Tuning a minibinder against an E. coli peptidase C39 domain

The target is a peptidase C39 domain-containing protein from Escherichia coli: MSCWEQSCRVQKVMQRDRLGCGVACAAMVSGKPYGVVRQLFVDNGIGARKKRPLATNFSEMQYALALLGIESELKRWSTWDAVEGLGIVAVNNGQGTASRNWHWVVAERHTSFGVVLHDPDFDLPSFSSAPPGVHCHPFSEYQARKSWIRIVPRGSHG

The starting minibinder has 78 residues: QEEIEKIFAEDPDAEDVDNIVFYYLFLKKDYKKAKEYFDKYLGKNGKNEKVKNYEGYDDIVSHLKELLKEEEEKLKKQ

This is the structural model for those sequences.
Amino acid sequence: MSCWEQSCRVQKVMQRDRLGCGVACAAMVSGKPYGVVRQLFVDNGIGARKKRPLATNFSEMQYALALLGIESELKRWSTWDAVEGLGIVAVNNGQGTASRNWHWVVAERHTSFGVVLHDPDFDLPSFSSAPPGVHCHPFSEYQARKSWIRIVPRGSHG
Amino acid sequence: QEEIEKIFAEDPDAEDVDNIVFYYLFLKKDYKKAKEYFDKYLGKNGKNEKVKNYEGYDDIVSHLKELLKEEEEKLKKQ
Repeated sequence: MSCWEQSCRVQKVMQRDRLGCGVACAAMVSGKPYGVVRQLFVDNGIGARKKRPLATNFSEMQYALALLGIESELKRWSTWDAVEGLGIVAVNNGQGTASRNWHWVVAERHTSFGVVLHDPDFDLPSFSSAPPGVHCHPFSEYQARKSWIRIVPRGSHG
Repeated sequence: QEEIEKIFAEDPDAEDVDNIVFYYLFLKKDYKKAKEYFDKYLGKNGKNEKVKNYEGYDDIVSHLKELLKEEEEKLKKQ
């Protein structure tokens, strides 16, 4: 495990279903295995689309997070600078199939590397300020849509 | 006023309306409110060009009609 991975808030989870990016993002944020989160979606009717199974909208993602005990806020998108902690971001997808209109990625603010994107449909990491010597997918290819989901830090009520 | 409505209120597209209807239908369990938003902005009574020009509009409308019909049927059996 590389140095930058060890200092991340989450560990990357690759999607195992064609439209499973939402499952993978919820797994990353919750620390639960992909299969456990996938079963949660199925059991609760999340992503219950006959032609596009497991594809989700923002409300479905927030519902899934709530079932996992994770508080979240729906936010209007401005810039990547607004990502101060952890989020699930809808991006326009030039990489492959996701939901009809967007793909889900996890974004986190890193102390050294700016925003780190964990794309569950792509092996390579993306950084707004890349560490030297790391093979990366270009950060500029991720275009956020108009809204995103901010993850409220656990234990911040203490 | 709900946080999701605050984000929605100024200039919704079909994605915003989809999220609001889903929110009321499944998170708040408020069929009446979900149906009000659907009828106002979607389907044959919706006249907002920004909403109707959204890529995927027809799929949103079709999916939500099915969900609203299913919920209505459940409520009739209570």

Binder Ile4 and Ile7, in helix 1, rest on target Leu74. In helix 2, binder Asn19 hydrogen bonds with target Phe58 and Ser59, while binder Phe22 and Leu27 cover the target helix carrying Ser59, Glu60 and Tyr63. Binder Glu15, Asp16 and Asp59 form salt bridges with target Arg145, Lys146 and Arg100, respectively. All structures and outcomes here are predictions, with no measurements behind them.

Each mutant is built on the best design so far. The first is S62E, at a helix 5 serine with no lasting target contact. Predicted affinity stands about level with that of the start, so the serine stays. The glutamate pairs with target Lys50, but an exposed salt bridge may barely repay the cost of displacing water.

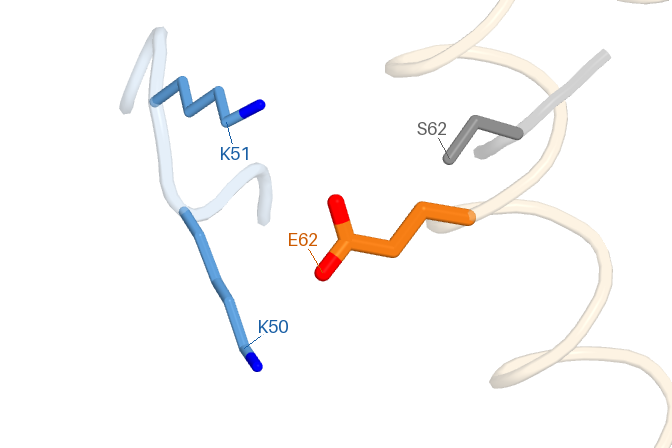
S62E near target Lys50 and Lys51, with the old side chain gray, the new one orange and target residues blue. Here and below, any dashes link polar atoms that lie close in one sampled model; the discussion ignores those that don't recur across predictions.

Next come E3D, D13E and E55Q. Binder Glu3 grazes target Leu74, binder Glu55 grazes target Asn101, and binder Asp13 has no steady partner. With these mutations, binding would probably be compromised. Both light contacts vanish, while binder Glu13 brushes target Arg145 and the binder's N-terminus gains hydrogen bonds. These changes do not explain the decline.

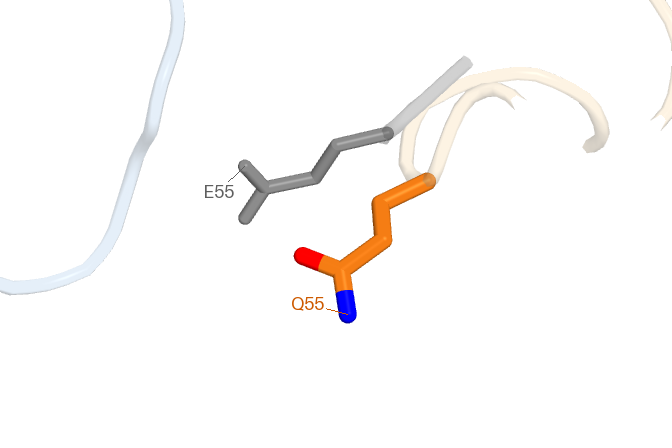
E55Q, with the old binder overlaid on the new pose and no target residue close enough to draw.

F22Y and G56Y alter the phenylalanine lying on target Ser59 and Glu60 and a loop glycine that just reaches target Arg100. In this model, the pair appears to leave the binder better at binding, and both are carried forward. The pose shifts, with binder Tyr22 against target Asn57 and Glu60, and binder Tyr56 against target Lys51 and Arg52. Binder Phe26 also reaches target Glu60 and Tyr63. A ring plausibly offers the long lysine and arginine side chains a surface that glycine cannot, though this mutant does not separate the two mutations.

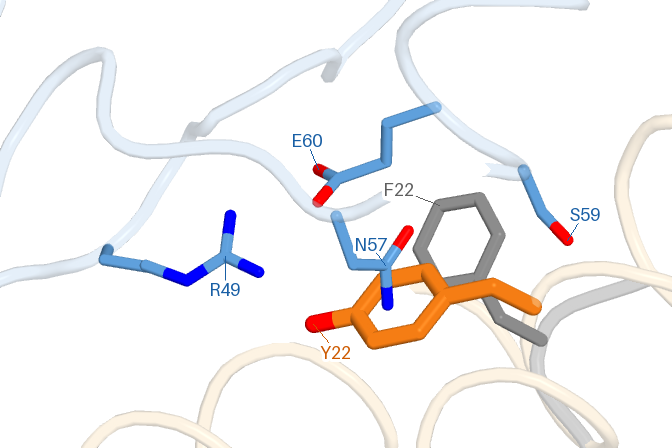
F22Y with target Arg49, Asn57, Ser59 and Glu60.

Q1R changes the binder's first residue, which has no stable target contact. Computed affinity stands roughly level with that of the best design so far, and the glutamine is retained. The arginine finds no partner either, probably explaining the indifference.

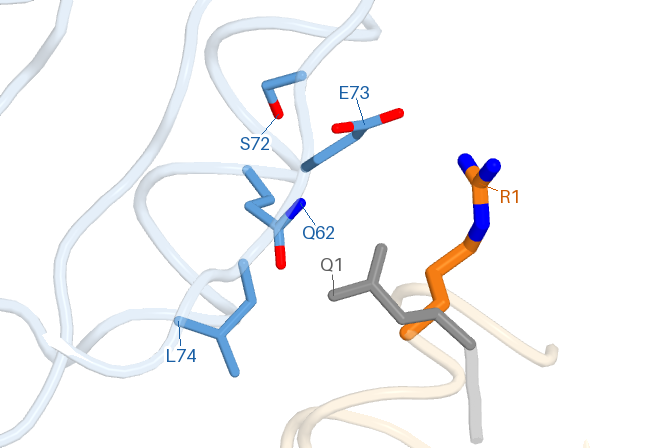
Q1R with target Gln62, Ser72, Glu73 and Leu74.

The next mutant combines A14L, E15G and Y54H. Binder Ala14 skims target Arg100, binder Tyr54 leans on it, and binder Glu15 pairs with target Arg145. Binding would probably be severely compromised. None of the replacements holds a contact, and the pose moves. Glycine removes a salt bridge and may destabilize helix 2, but its share of the damage is unknown.

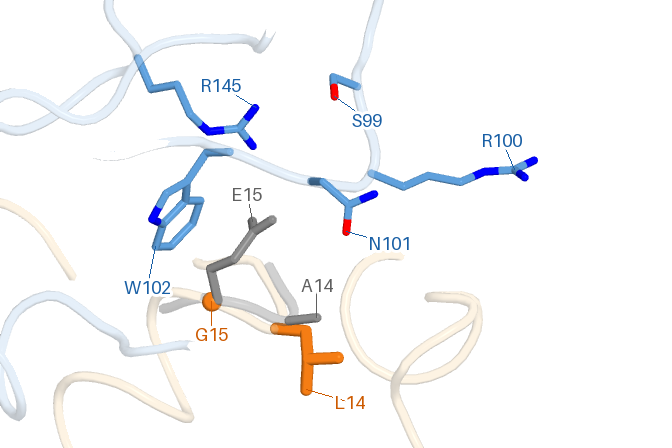
E15G and A14L with target Arg100, Trp102 and Arg145.

Y56E and D59Q replace the ring on target Lys51 and Arg52 and an aspartate that hydrogen bonds to the target backbone from Lys50 to Arg52. The modelled binder appears worse at binding. Binder Glu56 forms a salt bridge with target Arg52, but binder Gln59 only rests on target Ala48. The new charge pair seems a poor exchange for the lost packing and backbone bonds.

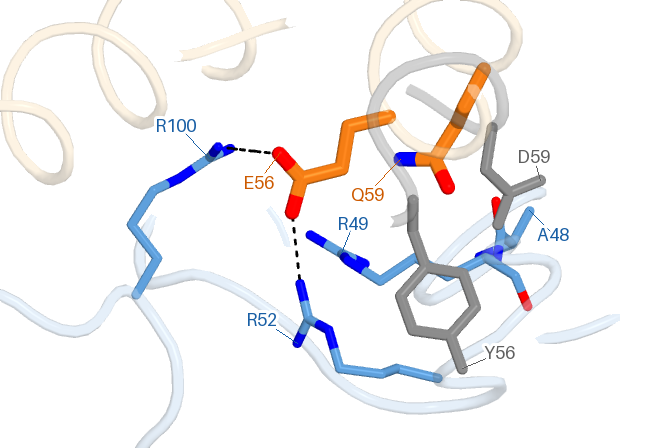
D59Q and Y56E with target Ala48, Arg49, Arg52 and Arg100, the old binder overlaid on the new pose.

I4M, F26M and Y54F alter an isoleucine on target Leu74, a phenylalanine on target Glu60 and Tyr63, and a tyrosine on target Arg100. Predicted affinity falls below that of the best design so far. Binder Met4 hardly reaches target Leu74, binder Met26 disengages, and binder Phe54 moves to target Ser99. Flexible methionines may cover these surfaces less well than the stiffer originals.

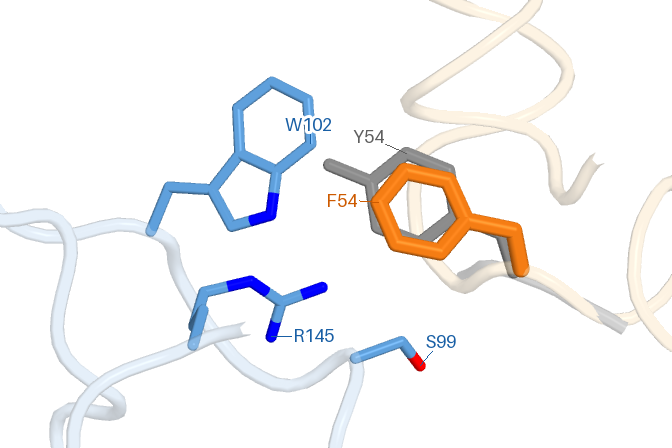
Y54F with target Ser99, Trp102 and Arg145, the old binder overlaid on the new pose.

Y22S, K29Y and Y54E follow. Binder Tyr22 lies on target Asn57 and Glu60, binder Lys29 hydrogen bonds to target Tyr63, and binder Tyr54 meets target Arg100. Binding would probably be about unchanged, and the set is not kept. Positions 29 and 54 largely let go, but binder Ser22 and Asp18 hydrogen bond to target Asn57, and that aspartate also pairs with target Arg49. The polar gains may offset the losses.

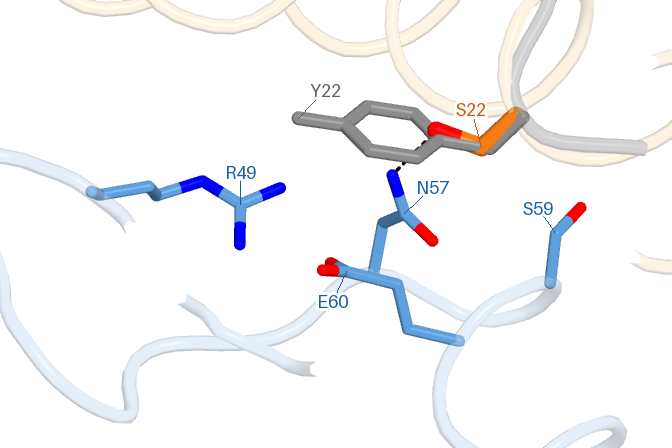
Y22S with target Arg49, Asn57, Ser59 and Glu60.

Of the residues changed by D11S, K29D and V51E, only binder Lys29 engages the target, at Tyr63. In the model, this mutant appears far worse at binding. The lysine's hydrogen bond disappears, none of the new residues makes steady contact, and helix 2 contacts rearrange. Since the previous mutant tolerated losing that bond, the contacts offer no clear explanation.

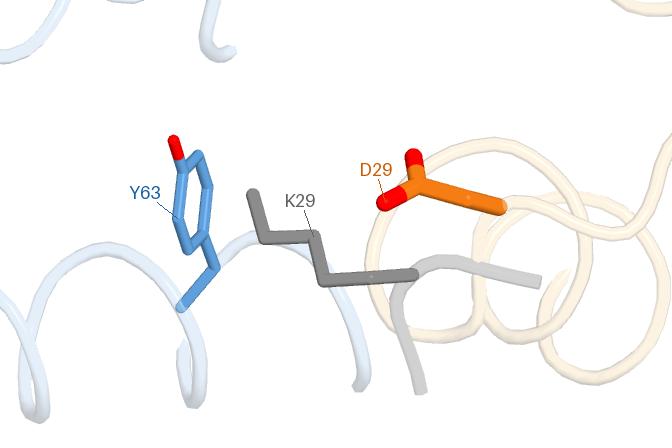
K29D with target Tyr63.

A14I, K50I and Y56F change an alanine grazing target Arg100, a helix 4 lysine without a target partner, and the tyrosine on target Lys51 and Arg52. Expected affinity stands below that of the best design so far. Neither isoleucine engages, and binder Phe56 keeps only target Arg52. The tyrosine hydroxyl may help seat the ring, although the isoleucines could also be responsible.

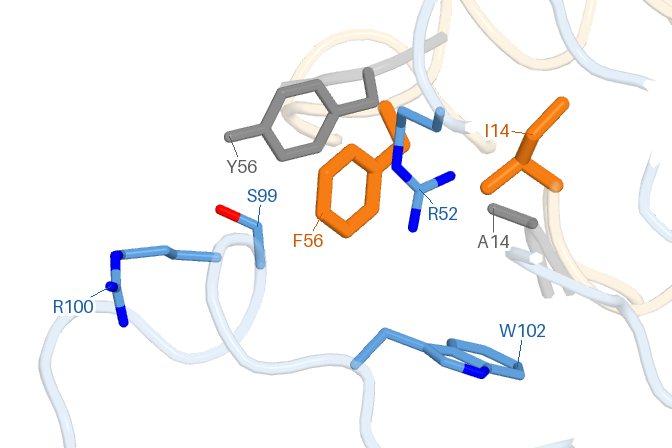
Y56F and A14I with target Arg52, Ser99, Arg100 and Trp102, the old binder overlaid on the new pose.

I7R replaces a helix 1 isoleucine resting on target Leu74. If it were made, binding would probably suffer badly. The arginine hydrogen bonds to target Ser147 but sits close to target Arg76 and Lys146, and the pose shifts. The likely cause is trading a hydrophobic contact for repulsion between positive charges.

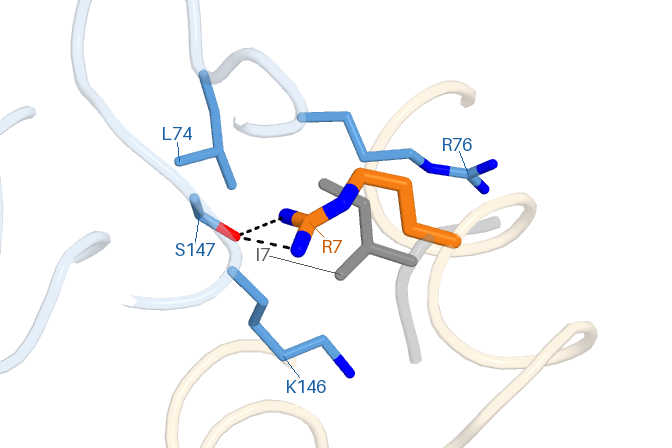
I7R with target Leu74, Arg76, Lys146 and Ser147.

Y56L changes only the tyrosine lying against target Lys51 and Arg52. It appears to leave the modelled binder much worse at binding. The leucine settles on target Ser99, the pose moves, and helix 2 loses contacts with target Ser59 and Glu60. Hydrophobicity alone seems insufficient here, perhaps because a flat aromatic face suits cationic side chains better than a branched aliphatic one.

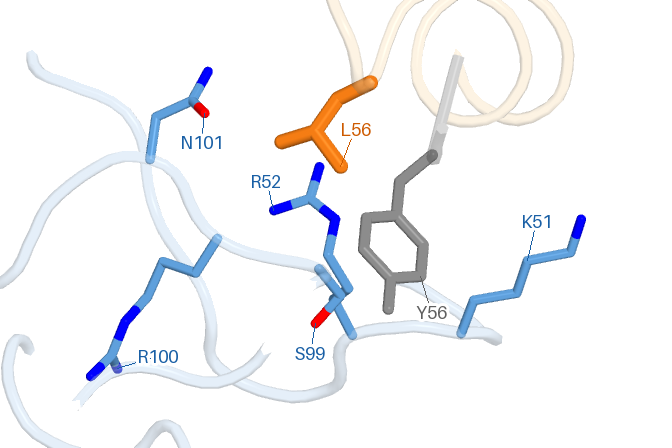
Y56L with target Lys51, Arg52, Ser99 and Arg100.

I4V, Y22F and V61A alter an isoleucine on target Leu74, the tyrosine on target Asn57 and Glu60, and a helix 5 valine with no steady target contact. Predicted affinity rises above that of the best design so far, and all three are kept. Binder Val4 still meets target Leu74, and the restored binder Phe22 covers target Ser59, Glu60 and Tyr63. Helix 1 engages more broadly, with binder Ile7 on target Ser147, binder Phe8 on target Phe58, and the backbone of binder Lys6 bonded to target Arg76. The smaller valine may let the helix settle closer, but no single mutation can claim the gain.

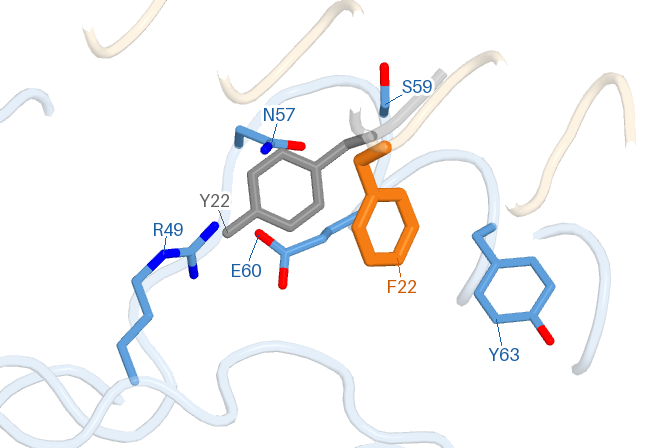
Y22F with target Asn57, Ser59, Glu60 and Tyr63.

N19L replaces the asparagine that nestles against target Asn57 and Phe58 and hydrogen bonds to the backbone of target Phe58 and Ser59. Binding would probably be greatly weakened. No reliable bound arrangement emerges, so there are no new contacts to read. Leucine is similar in size but lacks the amide, suggesting that those hydrogen bonds anchor the interface.

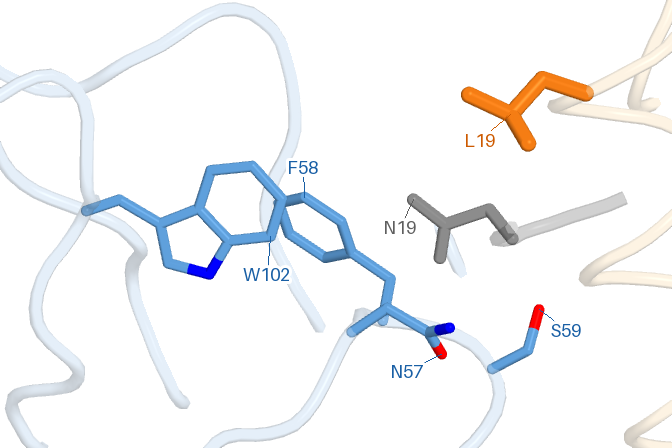
N19L overlaid on the earlier design's pose, with target Asn57, Phe58, Ser59 and Trp102.

E3I changes a helix 1 glutamate that only brushes target Leu74. In this model, it appears to leave the binder better at binding, and it is carried forward. The isoleucine sits against that leucine, probably extending the hydrophobic patch formed by binder Val4 and Ile7.

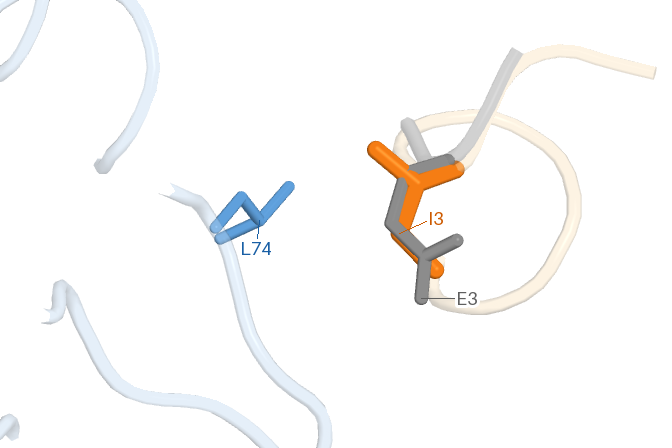
E3I with target Leu74.

I3T then swaps that isoleucine on target Leu74 for threonine. Computed affinity stands far below that of the best design so far. Threonine scarcely reaches the leucine, binder Phe26 leaves target Tyr63, and binder Tyr56 leaves target Lys51. Isoleucine and threonine are both beta-branched, so nonpolar bulk seems to be what matters.

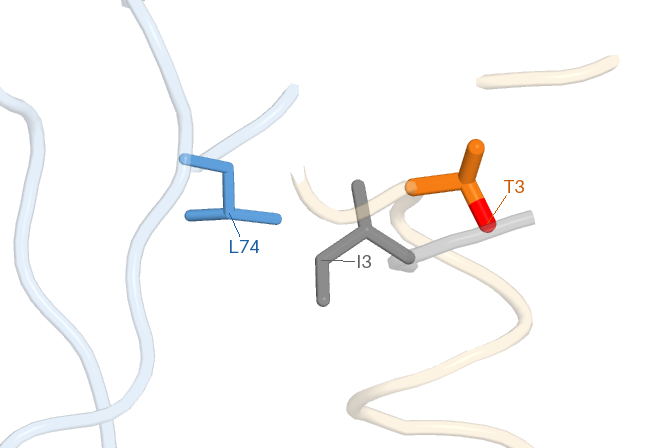
I3T with target Leu74.

V4I, D18E and Y56V alter the valine on target Leu74, an aspartate paired with target Arg49, and the tyrosine now touching target Lys51, Arg52 and Arg100. Binding would probably be heavily compromised. Binder Ile4 keeps its contact. Binder Glu18 keeps the salt bridge and reaches target Asn57, but approaches the like-charged target Glu60. Binder Val56 disengages, making the lost ring a likely contributor, given Y56L.

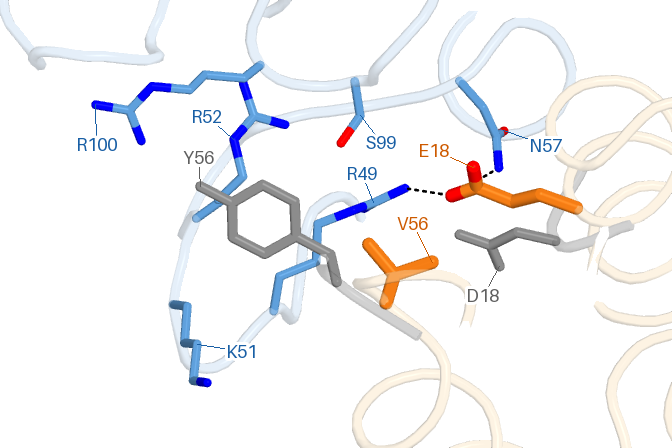
Y56V and D18E with target Arg49, Lys51, Arg52, Asn57 and Arg100.

N19R, Y56G and H63M replace the asparagine bonded to target Ser59, the same loop tyrosine, and a helix 5 histidine on target Ala48 and Arg49. The modelled binder appears far worse at binding and cannot be placed with confidence. This fits the single mutants at positions 19 and 56, while the effect of H63M remains unknown.

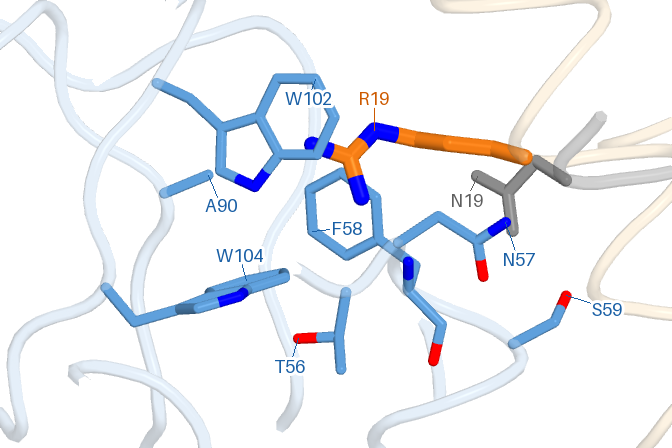
N19R overlaid on the earlier design's pose, with target Asn57, Phe58, Ser59, Trp102 and Trp104.

The best design overall carries E3I, I4V, G56Y and V61A, with position 22 back to phenylalanine. Its interface is confidently modelled, and it is predicted to bind far better than the start: QEIVEKIFAEDPDAEDVDNIVFYYLFLKKDYKKAKEYFDKYLGKNGKNEKVKNYEYYDDIASHLKELLKEEEEKLKKQ

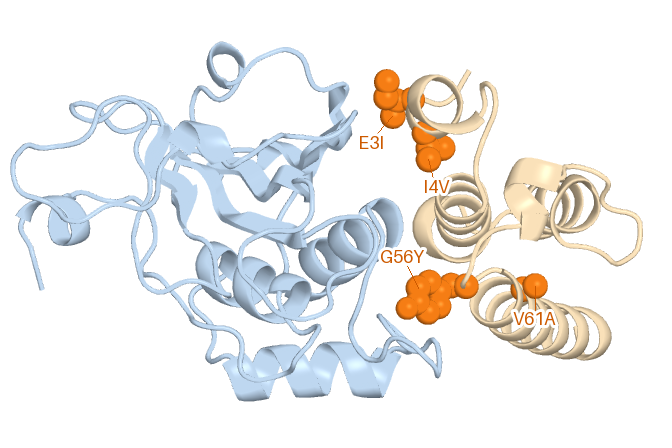
The final complex, with the target pale blue, the binder pale orange and side chains that differ from the start as orange spheres.

The predictions favor nonpolar side chains at binder positions 3, 4 and 7 around target Leu74, an asparagine at binder position 19 to bond with the target backbone at Ser59, and a tyrosine at binder position 56 against target Lys51, Arg52 and Arg100. With less direct evidence, they favor hydrophobic binder residues at 22, 26 and 27 over target Tyr63, and acidic ones at 15, 16, 18 and 59 facing the target's basic loops, where binder Asp59 also grips the backbone. They argue against a polar residue at binder position 3, positive charge at 7, losing the amide at 19, or an aliphatic substitute for the ring at 56.